Editing a nanobody against Gene 3 protein

A tyrosine on one strand of Gene 3 protein is the landmark of this site, offering a binder both an aromatic ring and a hydroxyl. Around it are leucines, a phenylalanine and several loop glutamates. The binder is a 122-residue nanobody. All structures and outcomes here come from assessing computer-generated interfaces, and none is measured.

Target sequence: MAQMQATHTIEGFLAVEVAPRAFVAENGHVLTRLSATKWGGGEGLEILNYEGPGTVEVSDEKLAEAQRASEVEAELRREVGKE

Starting nanobody: QVQLVESGGGSAQPGGSLRLSCAVSGSTSSILSAGWFRQAPGKQRELVARIRAANNSENYADSVKGRFTISRDNGWNTVYLQSNSLKPEDSAVYYCNVISRSSVPGSARSYWGQGTQVTVSS

In silico complex, binder last:
């Protein structure tokens, strides 16, 4: 487990972008920019840039989950671009 | 700008209660959420509870679920933490936190109070 400097907020929670377009939020959720858009019903969850004090606890399990989600999202973006 | 002042800390016996208050002043229209954090000596500051402005949804650390309740008044002038069934492990400095939209588009920032000490005797 690690305390990581927050980089964003998602819907008012502190969050850290731990891999490209993938986040761990302080409420324990792992999200990507794509999953945040889908879950917000087309309008998406609000993701804001954040600079300031505050950390998010990131377990090794959540880090790995976020890294996998980032890789999946990257692959989907490449496949869409081929089509 | 937002300014935060905590109060209500102090000493308690195990099983006791304390009600922490955070007076919020300044521009409150941009508030996204408010929360309470705590830090014990030698430990990192940890989230205790957060309440969102949009829908008043609440999030709690597992260690305080069922014992602590976060709340706020209308207008976000005061944020509270009702701390029940206190344990020695709850001893820490408690900090009020507000996250608000900043003047930079697409950005948010935090405001923090100076902290209030809670001490639960062992």
């Amino acid at each position: 487990m690690a305390q990581m400097q927050a980089t964003h907020t998602i819907e008012g929670f502190l969050a850290v972008e731990v891999a490209p377009r993938a986040f761990v939020a302080e409420n324990g959720h792992v999200l990507t920019r794509l999953s945040a858009t889908k879950w917000g019903g087309g309008e998406g969850l609000e993701i804001l840039n954040y600079e300031g004090p505050g950390t998010v606890e990131v377990s090794d399990e959540k880090l790995a989950e976020a890294q996998r989600a980032s890789e999946v999202e990257a692959e989907l973006r490449r496949e869409v671009g081929k089509e | 700008q937002v300014q935060l002042v905590e109060s209500g800390g102090g000493s308690a016996q195990p099983g006791g209660s304390l009600r922490l208050s955070c007076a919020v002043s300044g521009s409150t229209s941009s508030i996204l959420s408010a929360g309470w954090f705590r830090q014990a000596p030698g430990k990192q500051r940890e989230l205790v509870a957060r309440i969102r402005a949009a829908n008043n949804s609440e999030n709690y650390a597992d260690s305080v679920k069922g014992r602590f309740t976060i709340s706020r008044d209308n207008g976000w002038n005061t944020v509270y933490l009702q701390s029940n069934s206190l344990k020695p492990e709850d001893s820490a400095v408690y900090y009020c936190n507000v996250i608000s939209r900043s003047s930079v588009p697409g950005s948010a920032r935090s405001y923090w109070g100076q902290g209030t000490q809670v001490t639960v005797s062992s």

Numbering runs sequentially along each chain, without an antibody scheme. At the start, the nanobody's CDR3 makes backbone hydrogen bonds to target Asn49 and reaches target Tyr50, while CDR1 and CDR2 meet the target's Glu11, Gly12, Phe13 and Glu26. Every edit is to the nanobody, and each trial is compared with the best design so far, the incumbent.

Scoring of Leu32 to Glu with Gly106 to Ala places the first trial below the incumbent. Leu32, in CDR1, grazes the target's Thr9, Gly12, Glu46 and Leu48, and Gly106, in CDR3, bonds to the backbone of target Asn49. The variant has no reliable modelled position. A new acid near Glu46 could be repelled, or the loop may need glycine's flexibility, but the edits cannot be separated.

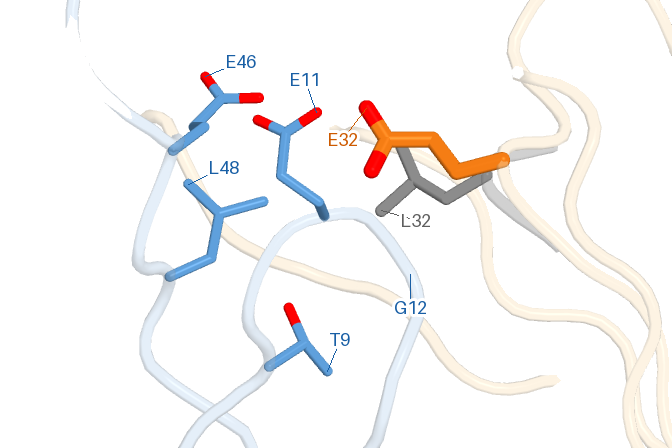
Leu32 to Glu near target Thr9, Glu11, Gly12, Glu46 and Leu48, with the old side chain gray, the new one orange and target residues blue. In every panel, a dashed line is a polar contact in that particular model; the text follows the consensus of the predictions, so the two can differ.

Consider Leu32 to Gly with Arg52 to Leu. Predicted affinity is lowered. Arg52, in CDR2, forms a salt bridge and a backbone hydrogen bond with target Glu11 and leans on target Phe13. Leucine can make neither polar link, and glycine may loosen CDR1. With no dependable model of the complex, either edit could be responsible.

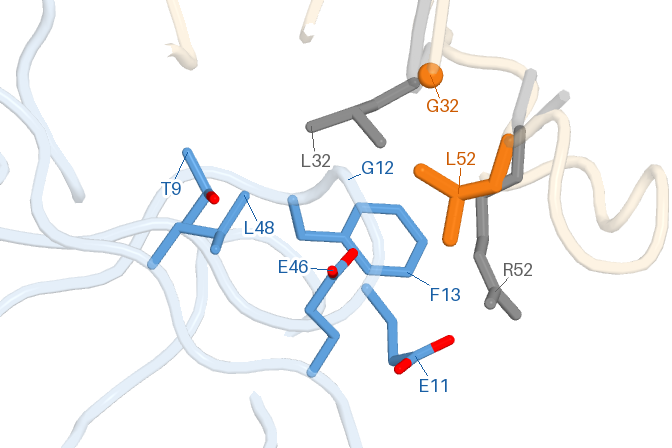
Arg52 to Leu and Leu32 to Gly, laid onto the earlier design's pose, near target Thr9, Glu11, Gly12, Phe13, Glu46 and Leu48.

With Ser110 changed to Met, the complex is predicted to be less stable. This CDR3 serine rests against target Tyr50 and hydrogen bonds to it. The variant's placement is uncertain, but a longer, greasy side chain is plausibly a poor substitute for that short polar link.

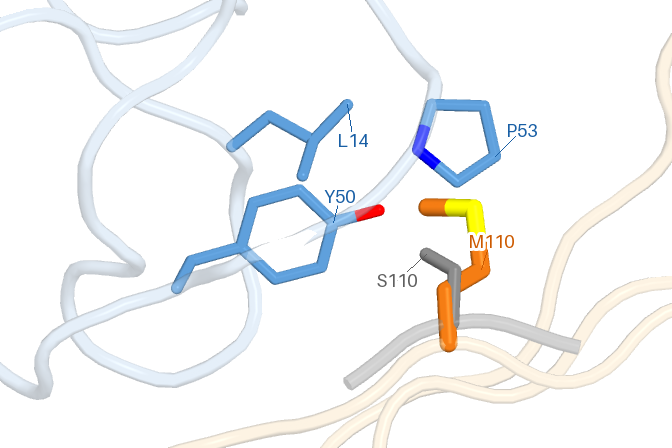
Ser110 to Met beside target Leu14, Tyr50 and Pro53.

Scoring puts Ser107 to Arg with Ala108 to Leu far below the incumbent. In CDR3, Ser107 only brushes the target's Leu48 and Asn49, whereas Ala108 nestles against its Thr9 and Leu48 and pairs with the Asn49 backbone. No trustworthy arrangement emerges. Leucine may be too large there, though both edits add bulk.

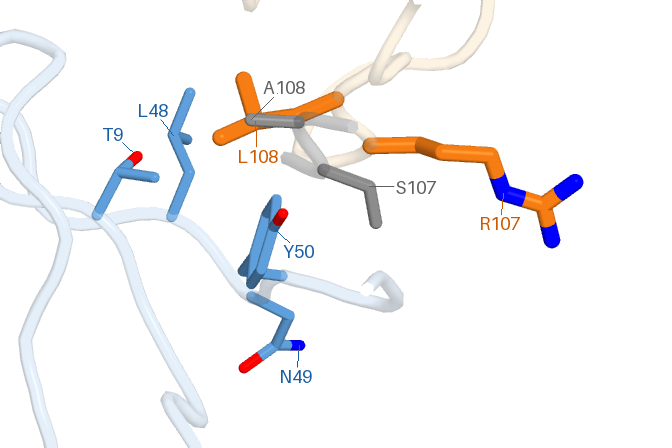
Ala108 to Leu and Ser107 to Arg near target Thr9, Leu48, Asn49 and Tyr50.

Take Arg101 to His, also in CDR3. Predicted affinity is about unchanged. The salt bridge to target Glu46 becomes a hydrogen bond, suggesting that a polar partner can serve this acid without a full charge. Arg101 stays.

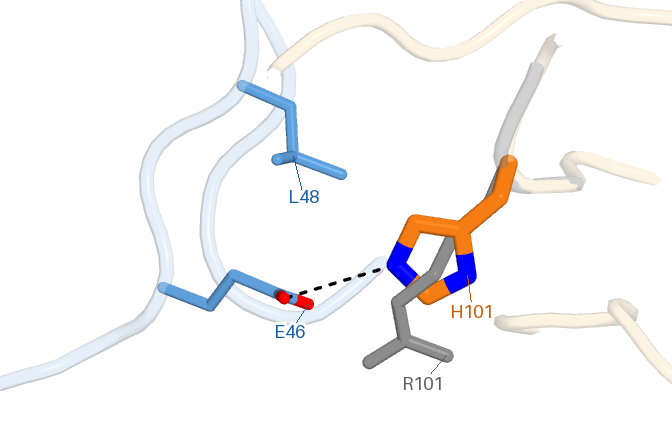
Arg101 to His beside target Glu46 and Leu48.

Assuming the nanobody acquires Val104 to Ser and Ser107 to Arg, the modelled complex is about as stable as before. Neither residue at CDR3 position 104 holds on to the target. Arg107 extends the serine's glancing contacts to target Glu51, and the nanobody's Gly106 gains a hydrogen bond to target Asn49. Neither edit is kept, but arginine's being tolerated casts suspicion on Leu108 in the earlier pair.

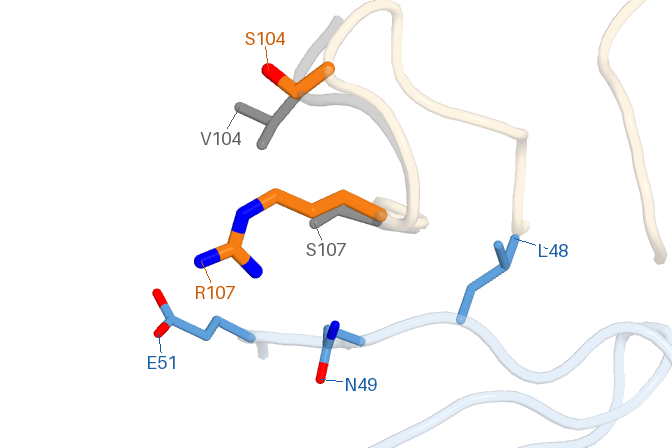
Ser107 to Arg and Val104 to Ser, with target Leu48, Asn49 and Glu51.

Ser107 to Val scores roughly level with the incumbent. Valine settles against target Glu51 in place of serine's faint contacts with target Leu48 and Asn49. A nonpolar group probably gains little beside an acid, and the serine remains.

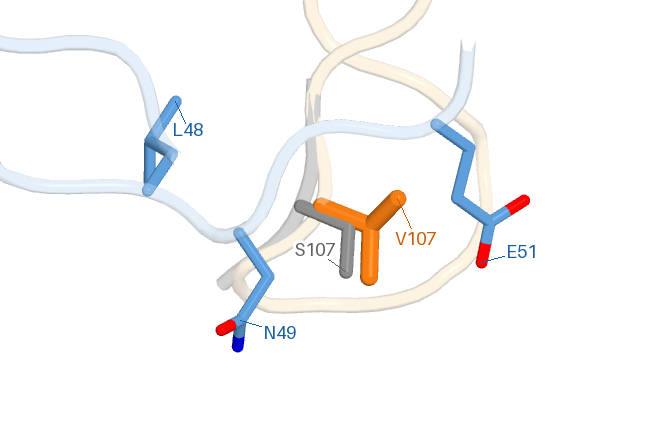
Ser107 to Val beside target Leu48, Asn49 and Glu51.

Consider Ser110 to Asp. Predicted affinity is raised, and this design becomes the incumbent. Aspartate lies against target Tyr50 and hydrogen bonds to it just as serine does, so the contacts alone do not explain the gain. A likely reason is that a carboxylate accepts a hydrogen bond from a tyrosine hydroxyl more strongly, while still being compact.

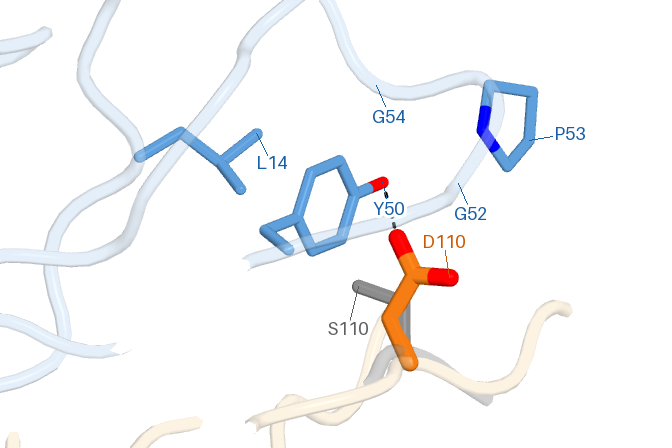
Ser110 to Asp among target Leu14, Tyr50, Gly52, Pro53 and Gly54.

If Arg101 becomes Thr, the complex is expected to be less stable. The salt bridge to target Glu46 disappears, leaving a slight touch on target Leu48. Threonine is polar, but apparently too short to reach the acid that both arginine and histidine engage.

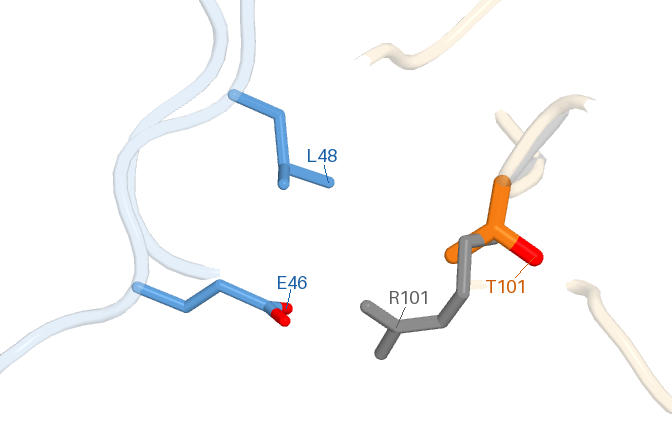
Arg101 to Thr beside target Glu46 and Leu48.

Scoring places Asp110 to Tyr far below the incumbent. Where aspartate bonds to target Tyr50, the variant yields no credible fit. Tyrosine can hydrogen bond too, so size is the likelier problem: serine and aspartate suit this spot, while the larger methionine and tyrosine both lose ground.

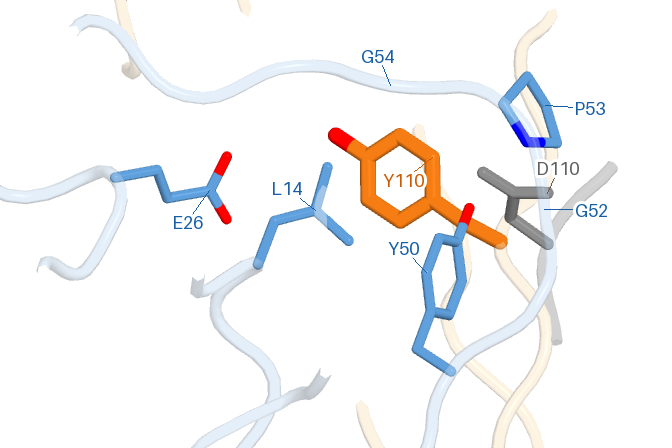
Asp110 to Tyr among target Leu14, Glu26, Tyr50, Gly52, Pro53 and Gly54.

Take Ser33 to Arg, in CDR1. Predicted affinity is neither raised nor lowered appreciably. Serine touches target Gly12 and bonds to its backbone, whereas arginine lies along target Leu14 and forms a salt bridge with target Glu26. Meanwhile the nanobody's Leu47 and Arg50 lose close packing with Glu26, and its Arg52 with target Glu11. Gains and losses seem to cancel, and the incumbent stands.

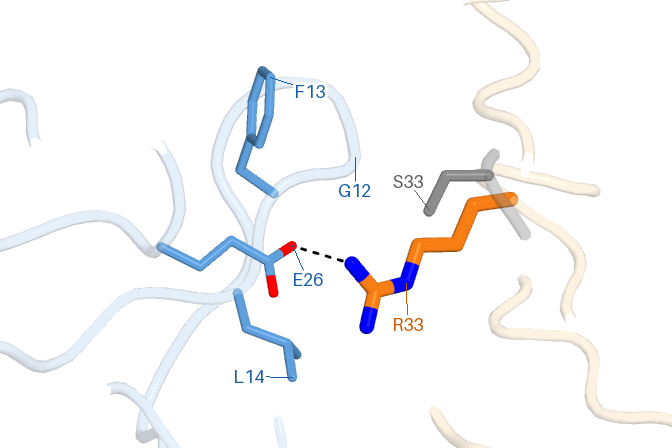
Ser33 to Arg near target Gly12, Phe13, Leu14 and Glu26.

With Asn59 changed to Leu in CDR2, the complex is expected to be about as stable as before. Both side chains touch the target's Phe13 and Asn27, and leucine adds its Glu26. Extra nonpolar surface seems to buy little among these partly polar neighbors, so Asn59 stays.

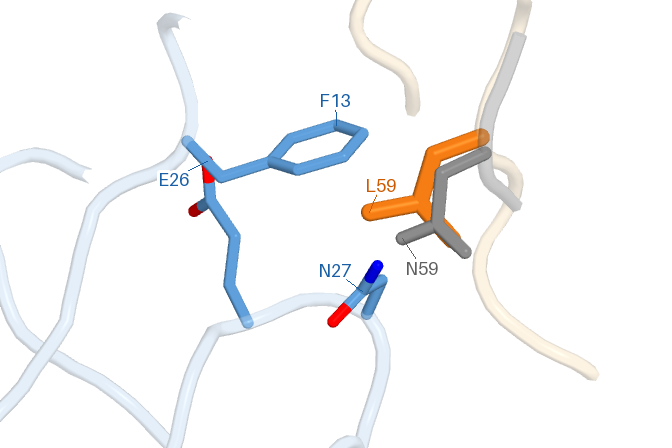
Asn59 to Leu beside target Phe13, Glu26 and Asn27.

Arg52 to Ile with Ser107 to Arg scores above the incumbent, and both edits are carried forward. Isoleucine gives up the polar links to target Glu11 and sits against target Gly12 and Phe13, while Arg107 again skims the target's Leu48, Asn49 and Glu51. Arg107 brought no gain alongside Ser104, which hints at nonpolar contact with Phe13 as the cause, though no trial isolates it. The earlier loss with Leu52 may then reflect its companion, Gly32, or leucine's different shape.

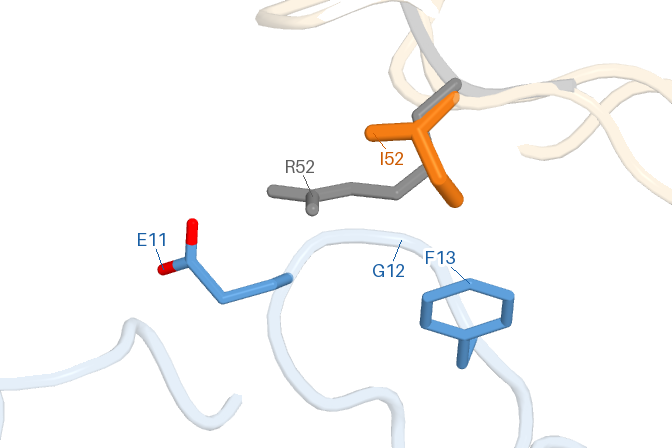
Arg52 to Ile beside target Glu11, Gly12 and Phe13.

Consider Ser33 to Arg with Ala108 to Ser. Predicted affinity is raised, and the pair joins the incumbent. Arg33 again trades target Gly12 for Leu14 and the Glu26 salt bridge. Ser108 keeps alanine's contacts with target Leu48 and Asn49, hydrogen bonds to target Thr9 and adds a backbone bond with target Glu51. The nanobody's Ile99 gains contact with target Tyr50, while its Leu47 and Arg50 lose packing against Glu26 and its Gln44 leaves target Gln3. Arg33 alone was neutral, so the small hydroxyl at 108 is an appealing explanation, but the background has changed and the credit stays with the pair.

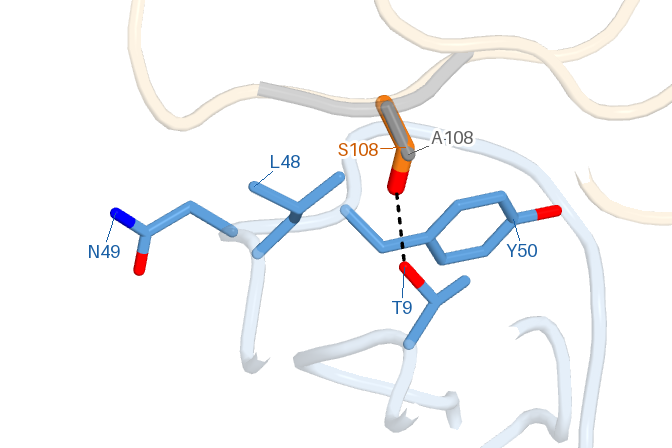
Ala108 to Ser beside target Thr9, Leu48, Asn49 and Tyr50.

Assuming Gly106 becomes Tyr, the modelled complex is about as stable as before, and the glycine stays. The backbone pairing with target Asn49 survives. Positions 106 and 108 each gain a hydrogen bond to that residue, while Ser108 loses its bond to target Glu51. This position seems to work through its backbone and tolerate a side chain, making Glu32 the likelier culprit in the first trial.

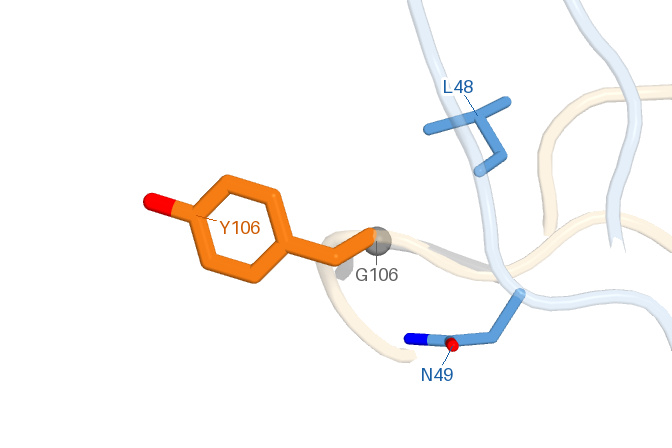
Gly106 to Tyr beside target Leu48 and Asn49.

Scoring places Leu32 to Tyr with Ser108 to Tyr far below the incumbent. Two large rings replace a lightly touching leucine and the serine bonded to the target's Thr9, Asn49 and Glu51, and the variant cannot be placed reliably. Crowding at 108 would fit the earlier result with leucine there, but every variant altered at 32 has also lost ground.

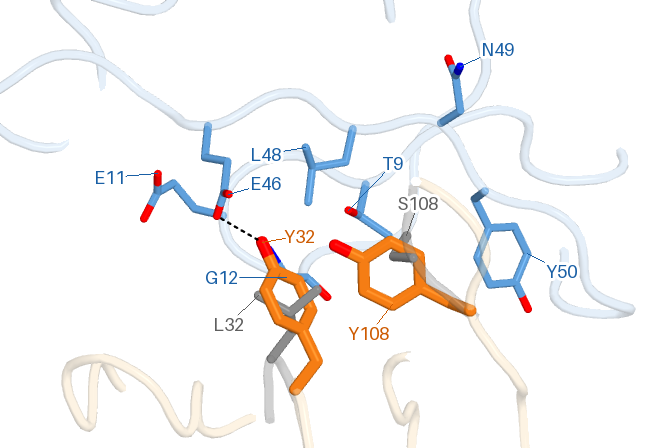
Ser108 to Tyr and Leu32 to Tyr near target Thr9, Glu11, Gly12, Glu46, Leu48, Asn49 and Tyr50.

The best design overall carries Ser33 to Arg, Arg52 to Ile, Ser107 to Arg, Ala108 to Ser and Ser110 to Asp. It is predicted to bind far better than the starting nanobody, and its interface is modelled with confidence.

Final nanobody: QVQLVESGGGSAQPGGSLRLSCAVSGSTSSILRAGWFRQAPGKQRELVARIIAANNSENYADSVKGRFTISRDNGWNTVYLQSNSLKPEDSAVYYCNVISRSSVPGRSRDYWGQGTQVTVSS

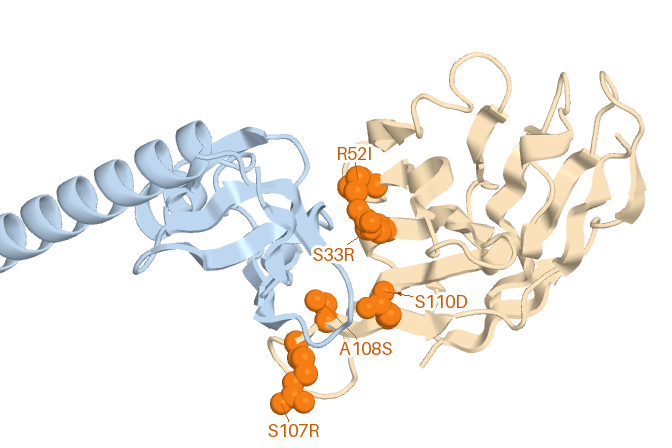
The whole final complex, with the target pale blue, the nanobody pale orange and the side chains that differ from the start as orange spheres.

For this target, the predictions favor a CDR3 whose backbone pairs with target Asn49 and Glu51 through positions 106 and 108. They favor a small residue at 108, such as serine bonding to target Thr9, and a compact hydrogen bond acceptor at 110, preferably aspartate, facing target Tyr50. Position 101 needs a donor long enough to reach target Glu46. In the final model, the nanobody's Arg33 and Arg50 pair with target Glu26 and its Arg107 with target Glu51, although extra arginines are not shown to help by themselves. Nonpolar contact comes from the nanobody's Ile52 on target Phe13 and its Ile99 on target Leu14 and Tyr50. The predictions argue against bulk at 110 and a short side chain at 101 and, less certainly because those edits came in pairs, against enlarging 108 or replacing Leu32.